The target was a PIN domain-containing protein from Streptosporangiaceae.

Target sequence: MTLPPLILDTGILTELGRGDLNLMEMIARWDEQGQPMVISAVAIAAASRDYGSKDSADLLLGITTMDQITVAGLREAEHGVVLASALNQTGLDWGDAHVAALADTSVCPILTLDGSQWTQAARAFDEPLHIIEIADPPDH

Starting binder sequence: MKIRIIRDEDLVLIKPKLTKELIDNFIELIKFLFTPEMQEFLKDLDGSVEIDVEEEIKKILER

A model of the two together, with the target as the first chain:
């Protein structure tokens, strides 16, 4: 059985670049376990716009070098068209629109800090989106 | 590990209880969610349910 990649939404990326230690530890643990993870290059751009420093952007870029993390870009012209369709149909900002497009194409779960923001966007797709919400810090 | 799943027409929202057990066993959660048994269950679910992942995996493996 092929393990589906976990797609990190823009909010996750924003907090990783801000240095949230609990979130960084969780991602590192899942990387060690062999959980494939995908990060949208468009979501990197969106999260990087929110940072007040180059240090935060550099931290995020460092995280993307983990063994199980793949950065999904716009490598083919078709990727741009799919992104535009997701933008139009979901009303999401660019980063999360690309996250939705990736999740829909591959039927992969989306990791988020706030599942409620995905309720409206999910209506755009024939198959339901799988959203995993990690809202509270770990008990230990 | 316990998870709450909320299902409506367009969304499968999974809210795991965020514990060390979840963090250390996250791959087992992902495998469980994407089993054919769980995917079929989710198609018919309307509303919410709380599941103990380890107990449900044991039931699947014991058949």
């Amino acid at each position: 059985m092929t393990l589906p990649p976990l797609i990190l939404d823009t909010g996750i990326l924003t907090e990783l670049g801000r240095g949230d230690l609990n979130l960084m530890e969780m991602i590192a643990r899942w990387d060690e376990q062999g959980q494939p993870m995908v990060i949208s290059a468009v979501a990197i751009a969106a999260a990087s716009r929110d940072y007040g420093s180059k240090d935060s952007a550099d931290l995020l870029l460092g995280i993307t070098t983990m063994d199980q993390i793949t950065v999904a870009g716009l490598r083919e012209a078709e990727h741009g068209v799919v992104l535009a369709s997701a933008l139009n149909q979901t009303g999401l900002d660019w980063g999360d629109a690309h996250v939705a497009a990736l999740a829909d194409t591959s039927v992969c779960p989306i990791l988020t800090l706030d599942g409620s923001q995905w309720t409206q966007a999910a209506r755009a797709f024939d198959e339901p989106l799988h959203i995993i919400e990690i809202a509270d810090p770990p008990d230990h | 590990m316990k998870i709450r799943i909320i299902r409506d027409e367009d969304l499968v929202l999974i809210k795991p209880k965020l514990t060390k057990e979840l963090i250390d066993n996250f791959i087992e959660l992902i495998k469980f969610l994407f089993t054919p048994e769980m995917q079929e269950f989710l198609k018919d679910l309307d509303g919410s349910v709380e599941i103990d992942v380890e107990e449900e995996i044991k039931k699947i493996l014991e058949r």

All structures and outcomes described here are model predictions, untested by experiment.

After the first step changed the binder's isoleucine 30 to leucine, the design was predicted to bind more loosely. Ile30, in the first helix, had rested against target Leu3 and Pro4, whereas leucine only grazed these and their neighbours. The two side chains are equally large and similarly hydrophobic, so the position of the branch probably decided the fit. Isoleucine stayed.

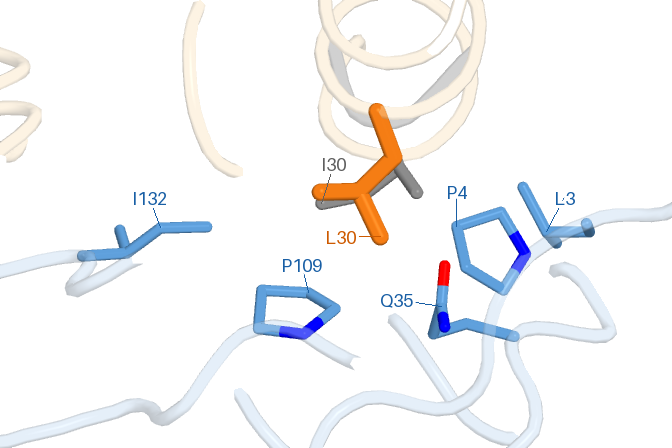
Isoleucine 30 (gray) to leucine (orange), with target Leu3, Pro4, Gln35, Pro109 and Ile132 in blue. Dashes in these pictures mark polar contacts in a single prediction; a bond that most other predictions lack is treated as absent in the text.

Changing leucine 11 to glutamate yielded a binder predicted to grip the target less firmly than the parent sequence, the best design up to that point. From the binder's second strand, Leu11 had covered target Trp118, Ala122 and Ile131. Glutamate left that patch and hydrogen-bonded to target Thr119, apparently a poor exchange for buried nonpolar surface. The substitution was discarded.

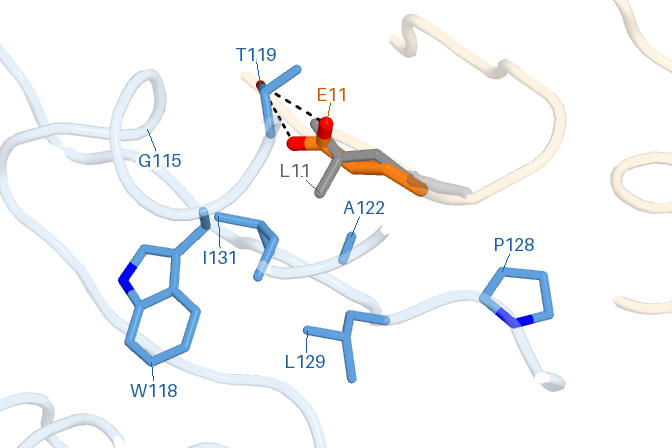
Leucine 11 to glutamate, with target Trp118, Thr119, Ala122 and Ile131.

Under the substitution of valine 12 to leucine, predicted binding was essentially unaffected. Both residues lay against target Pro128 and His130 and made backbone hydrogen bonds to target Leu129 and Ile131, pairing the binder's second strand with a target strand. Such pairing uses main-chain atoms, which may be why a longer side chain added little. Valine was retained.

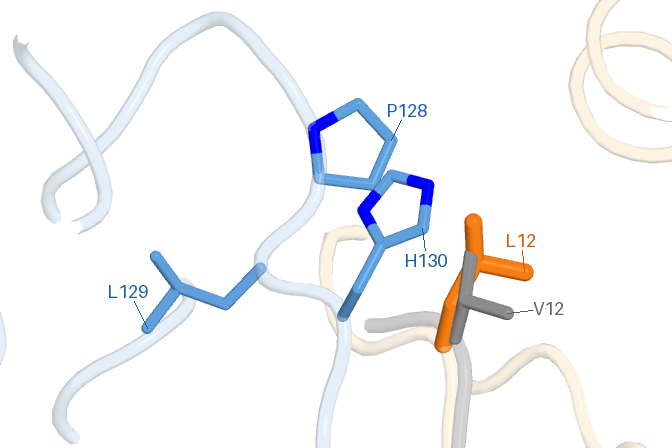
Valine 12 to leucine, beside target Pro128, Leu129 and His130.

The modelled interaction made by the leucine 33 to phenylalanine variant lost strength against the parent sequence. Leu33, in the binder's first helix, had only brushed target Ile132. The ring reached target His130, but the hydrogen bond from binder Gln39 to that histidine disappeared. The new packing may have displaced a more useful polar contact, and it was not carried forward.

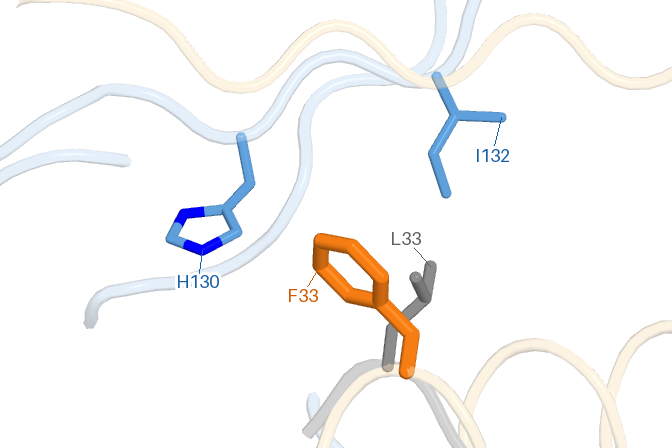
Leucine 33 to phenylalanine, near target His130 and Ile132.

The leucine 18 to glutamate variant was predicted to engage the target about as strongly as the parent sequence did. Leu18, in the loop before the binder's first helix, had touched target Ile134, Pro137 and Pro138, while glutamate found no lasting partner. Binder Leu22 meanwhile gained contacts with target Met26 and Trp30. Either these compensated or the loop contacts had been worth little. Leucine remained.

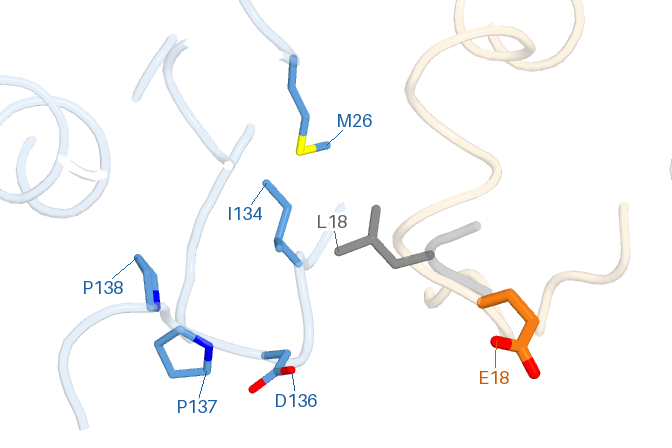
Leucine 18 to glutamate, with target Met26, Ile134, Pro137 and Pro138.

The leucine 11 to isoleucine variant brought no predicted gain and no loss. Isoleucine covered the same target residues as leucine: Trp118, Ala122 and Ile131. Taken with the glutamate result, this suggested that the patch needed a hydrophobic partner but tolerated either branching pattern. The parent sequence was unchanged.

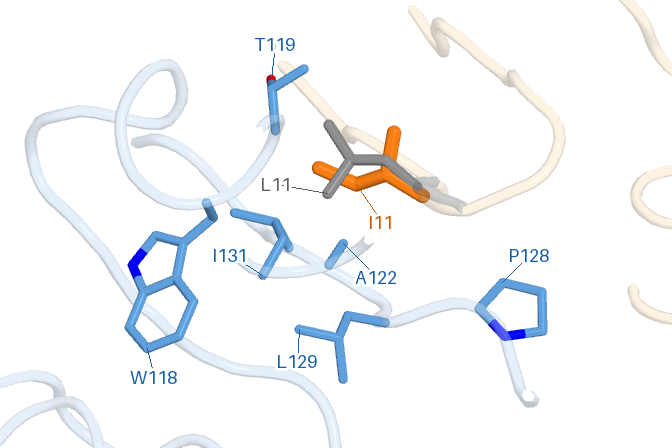
Leucine 11 to isoleucine, with target Trp118, Ala122 and Ile131.

After the change of aspartate 10 to asparagine, the binder was predicted to bind more tightly. Asp10, in the loop leading into the binder's second strand, had leaned on target Ala122 and Arg123. Asparagine kept the main-chain hydrogen bond with target Leu129, settled against target Pro128 and added a hydrogen bond to the backbone of target Phe125. An amide can donate a hydrogen to a backbone carbonyl, as a charged carboxylate cannot, which plausibly explained the gain. This variant became the parent sequence.

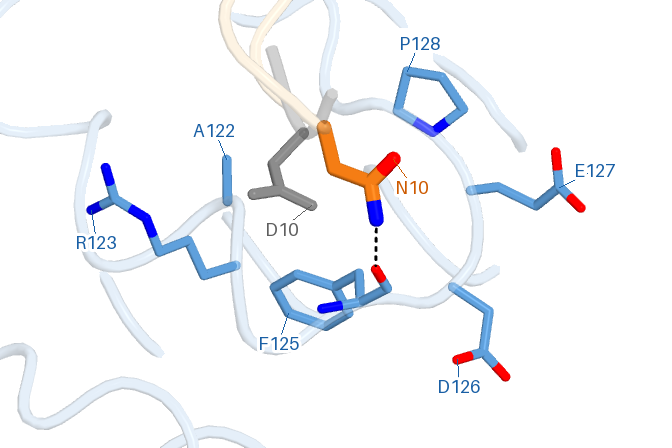
Aspartate 10 to asparagine, with target Ala122, Arg123, Phe125 and Pro128.

Changing leucine 22 to glycine yielded a binder expected to hold the target less firmly than the parent sequence. Leu22, in the binder's first helix, had made only glancing contact with target Trp30, and glycine made no steady contact at all. Further along that helix, Ile23, Phe26 and Ile27 lost contacts with the target stretch from Gln33 to Gln35. Glycine tends to destabilize helices, so the cost may have been indirect. Leucine was kept.

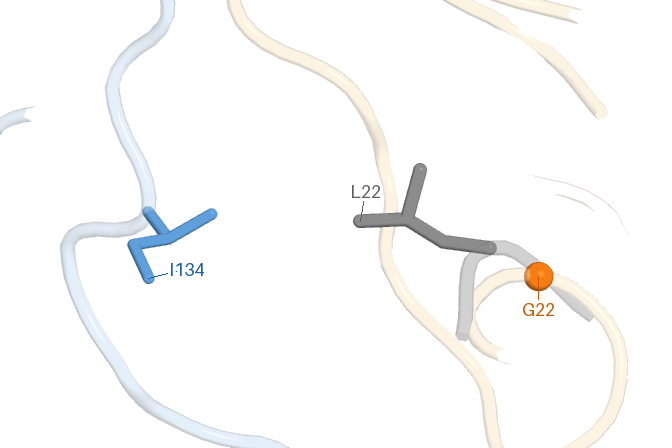
Leucine 22 to glycine, shown with target Ile134.

Under the substitution of asparagine 10 to tyrosine, computed binding was worse. Tyrosine preserved the backbone pairing with target Leu129 but lay against target Ala122 and Arg123, much as aspartate had. It gave up the hydrogen bond to target Phe125 and the contact with target Pro128, supporting the idea that these underlay the advantage of asparagine, which stayed.

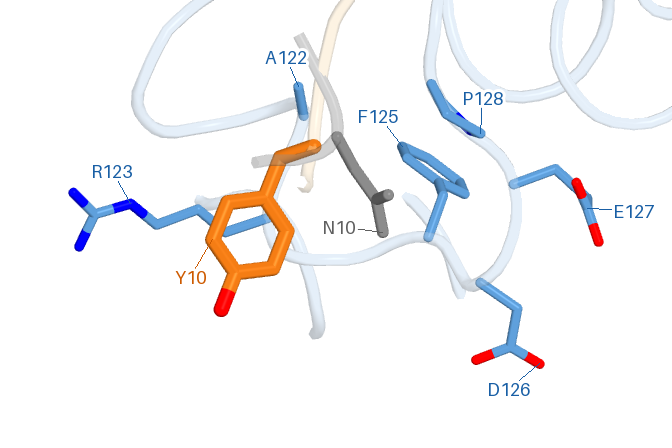
Asparagine 10 to tyrosine, with target Ala122, Arg123, Phe125 and Pro128.

In the next step, arginine 7 to histidine, the predicted interaction lost strength against the parent sequence. Both side chains, on the binder's first strand, only skimmed target Pro128. Elsewhere, binder Ile14 lost contact with target His130 and binder Ile23 gained contact with target Met26. These small shifts did not clearly explain the result. Arginine was retained.

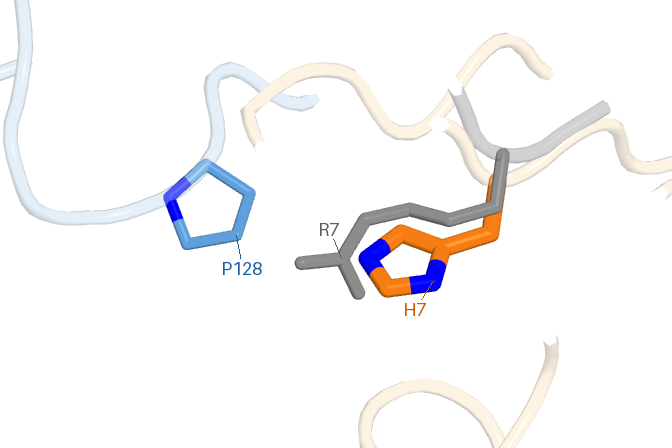
Arginine 7 to histidine, near target Pro128.

The isoleucine 27 to valine variant was expected to engage the target about as strongly as the parent sequence did. Shorter by a methyl group, valine still reached from the first helix to target Leu3, Gln33 and Gln35, though no longer to Gly34. The extra reach seemed dispensable, but with nothing gained, isoleucine stayed.

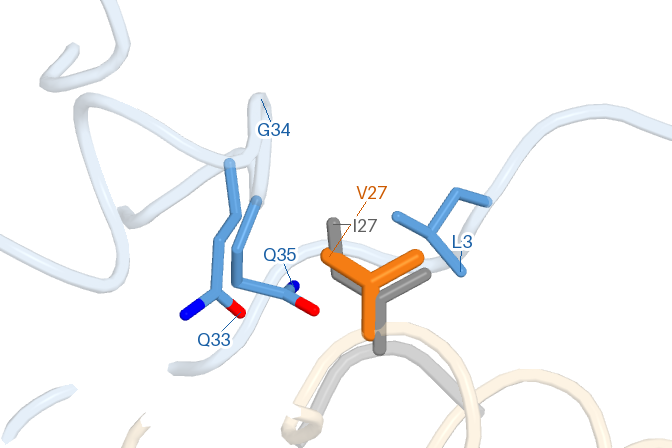
Isoleucine 27 to valine, with target Leu3, Gln33, Gly34 and Gln35.

The asparagine 10 to isoleucine variant was one to drop, with far worse predicted binding. The binder could not be placed reliably on the target, so no new contacts could be described. Isoleucine's side chain cannot hydrogen-bond to target Phe125, but aspartate and tyrosine had lacked that bond too, with milder consequences. Branching next to the backbone may also have strained this loop or crowded the start of the strand pairing.

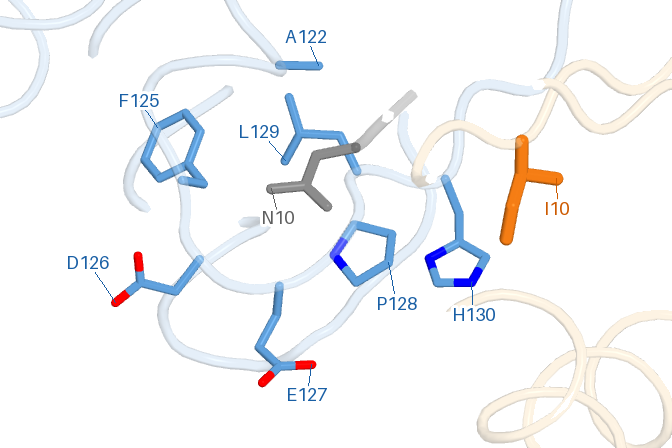
Asparagine 10 to isoleucine, laid onto the pose of the parent sequence, with target Phe125, Pro128 and Leu129.

After the change of phenylalanine 26 to asparagine, the binder was expected to bind more loosely. Phe26 had projected from the binder's first helix onto target Leu6, Trp30 and Gln35. Asparagine still touched the tryptophan and hydrogen-bonded to the glutamine, but fell short of the leucine. As at binder position 11, a new polar bond apparently failed to repay lost hydrophobic packing, and the substitution was set aside.

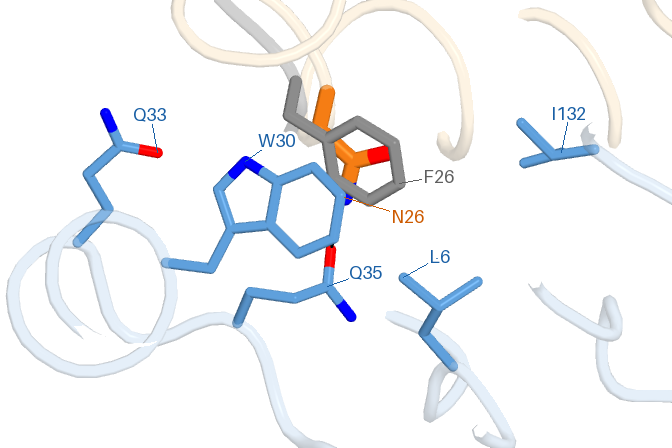
Phenylalanine 26 to asparagine, with target Leu6, Trp30 and Gln35.

Changing isoleucine 14 to leucine gave a binder with a weaker predicted grip than the parent sequence. The backbone hydrogen bonds from this second-strand position to target Ile131 and Glu133 survived, but side-chain packing against target His130 and Ile132 was lost. Isoleucine's early branch suits a strand and probably placed its carbons where leucine's did not reach. Isoleucine was kept.

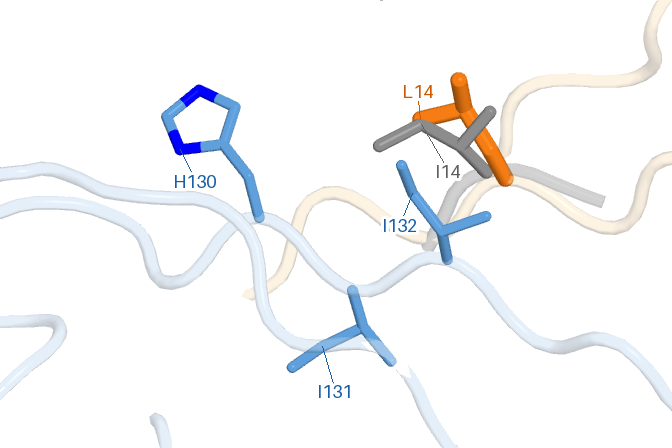
Isoleucine 14 to leucine, beside target His130, Ile131 and Ile132.

Under the substitution of lysine 31 to glutamine, modelled binding was about the same. Either residue lay against target Leu3 from the first helix, and no other contacts changed. The contact probably relied on the methylene groups both side chains offer, with little need for a positive charge. Lysine remained.

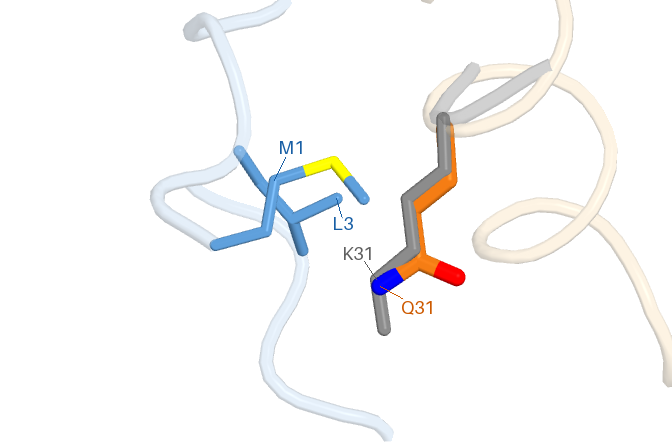
Lysine 31 to glutamine, near target Met1 and Leu3.

The predicted interaction made by the phenylalanine 26 to isoleucine variant gained strength over the parent sequence. Isoleucine kept the ring's partners, target Leu6, Trp30 and Gln35. Nearby, binder Leu22 gained packing and a hydrogen bond from its backbone to target Trp30, and binder Ile23 met target Met26, while binder Asp24 lost its bond to target Gln33 and binder Ile27 left target Gly34. A more compact side chain may have let the helix settle closer to the tryptophan while preserving the hydrophobic contact that asparagine had sacrificed. The substitution was kept.

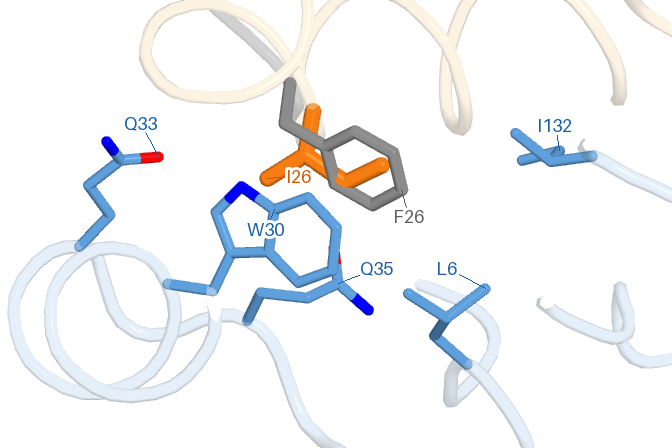
Phenylalanine 26 to isoleucine, with target Leu6, Trp30, Gln33 and Gln35.

The best design combined aspartate 10 to asparagine with phenylalanine 26 to isoleucine. Its predicted binding was far better than that of the starting binder, and its interface was modelled with confidence.

Final binder sequence: MKIRIIRDENLVLIKPKLTKELIDNIIELIKFLFTPEMQEFLKDLDGSVEIDVEEEIKKILER

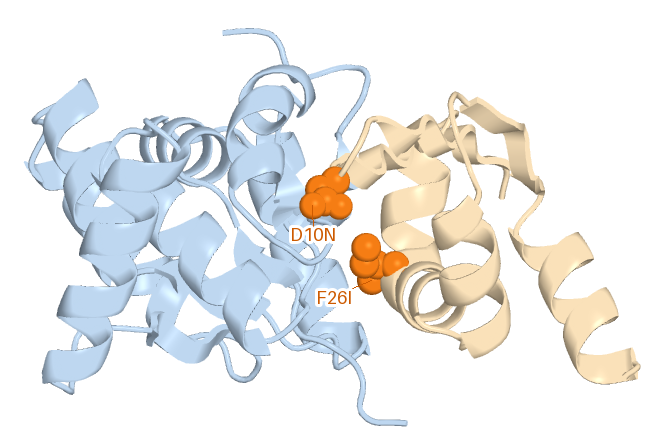
The final complex, with the target pale blue, the binder pale orange and the substituted Asn10 and Ile26 as orange spheres.

The predictions favored a binder that paired a strand with target Leu129 through Glu133 and laid a helix across target Leu3, Pro4, Leu6 and Trp30. At the strand's entrance they preferred asparagine at binder position 10, bonded to the backbone of target Phe125. Along the strand they favored leucine or isoleucine at 11, valine or leucine at 12, and isoleucine at 14. On the helix they favored isoleucine at 26 and 30, with isoleucine or valine at 27. Binder positions 18 and 31 tolerated the polar replacements tried. The final model also held salt bridges from binder Glu9, Lys15 and Asp24 to target Arg123, Glu133 and Arg29, respectively, and a hydrogen bond from binder Gln39 to target His130, although those binder positions were never varied.

The predictions argued against trading hydrophobic packing for polar contacts at binder positions 11 and 26, and against treating leucine as equivalent to isoleucine at 14 and 30. They also disfavored glycine at 22, phenylalanine at 33, histidine at 7, and tyrosine or, above all, isoleucine at 10.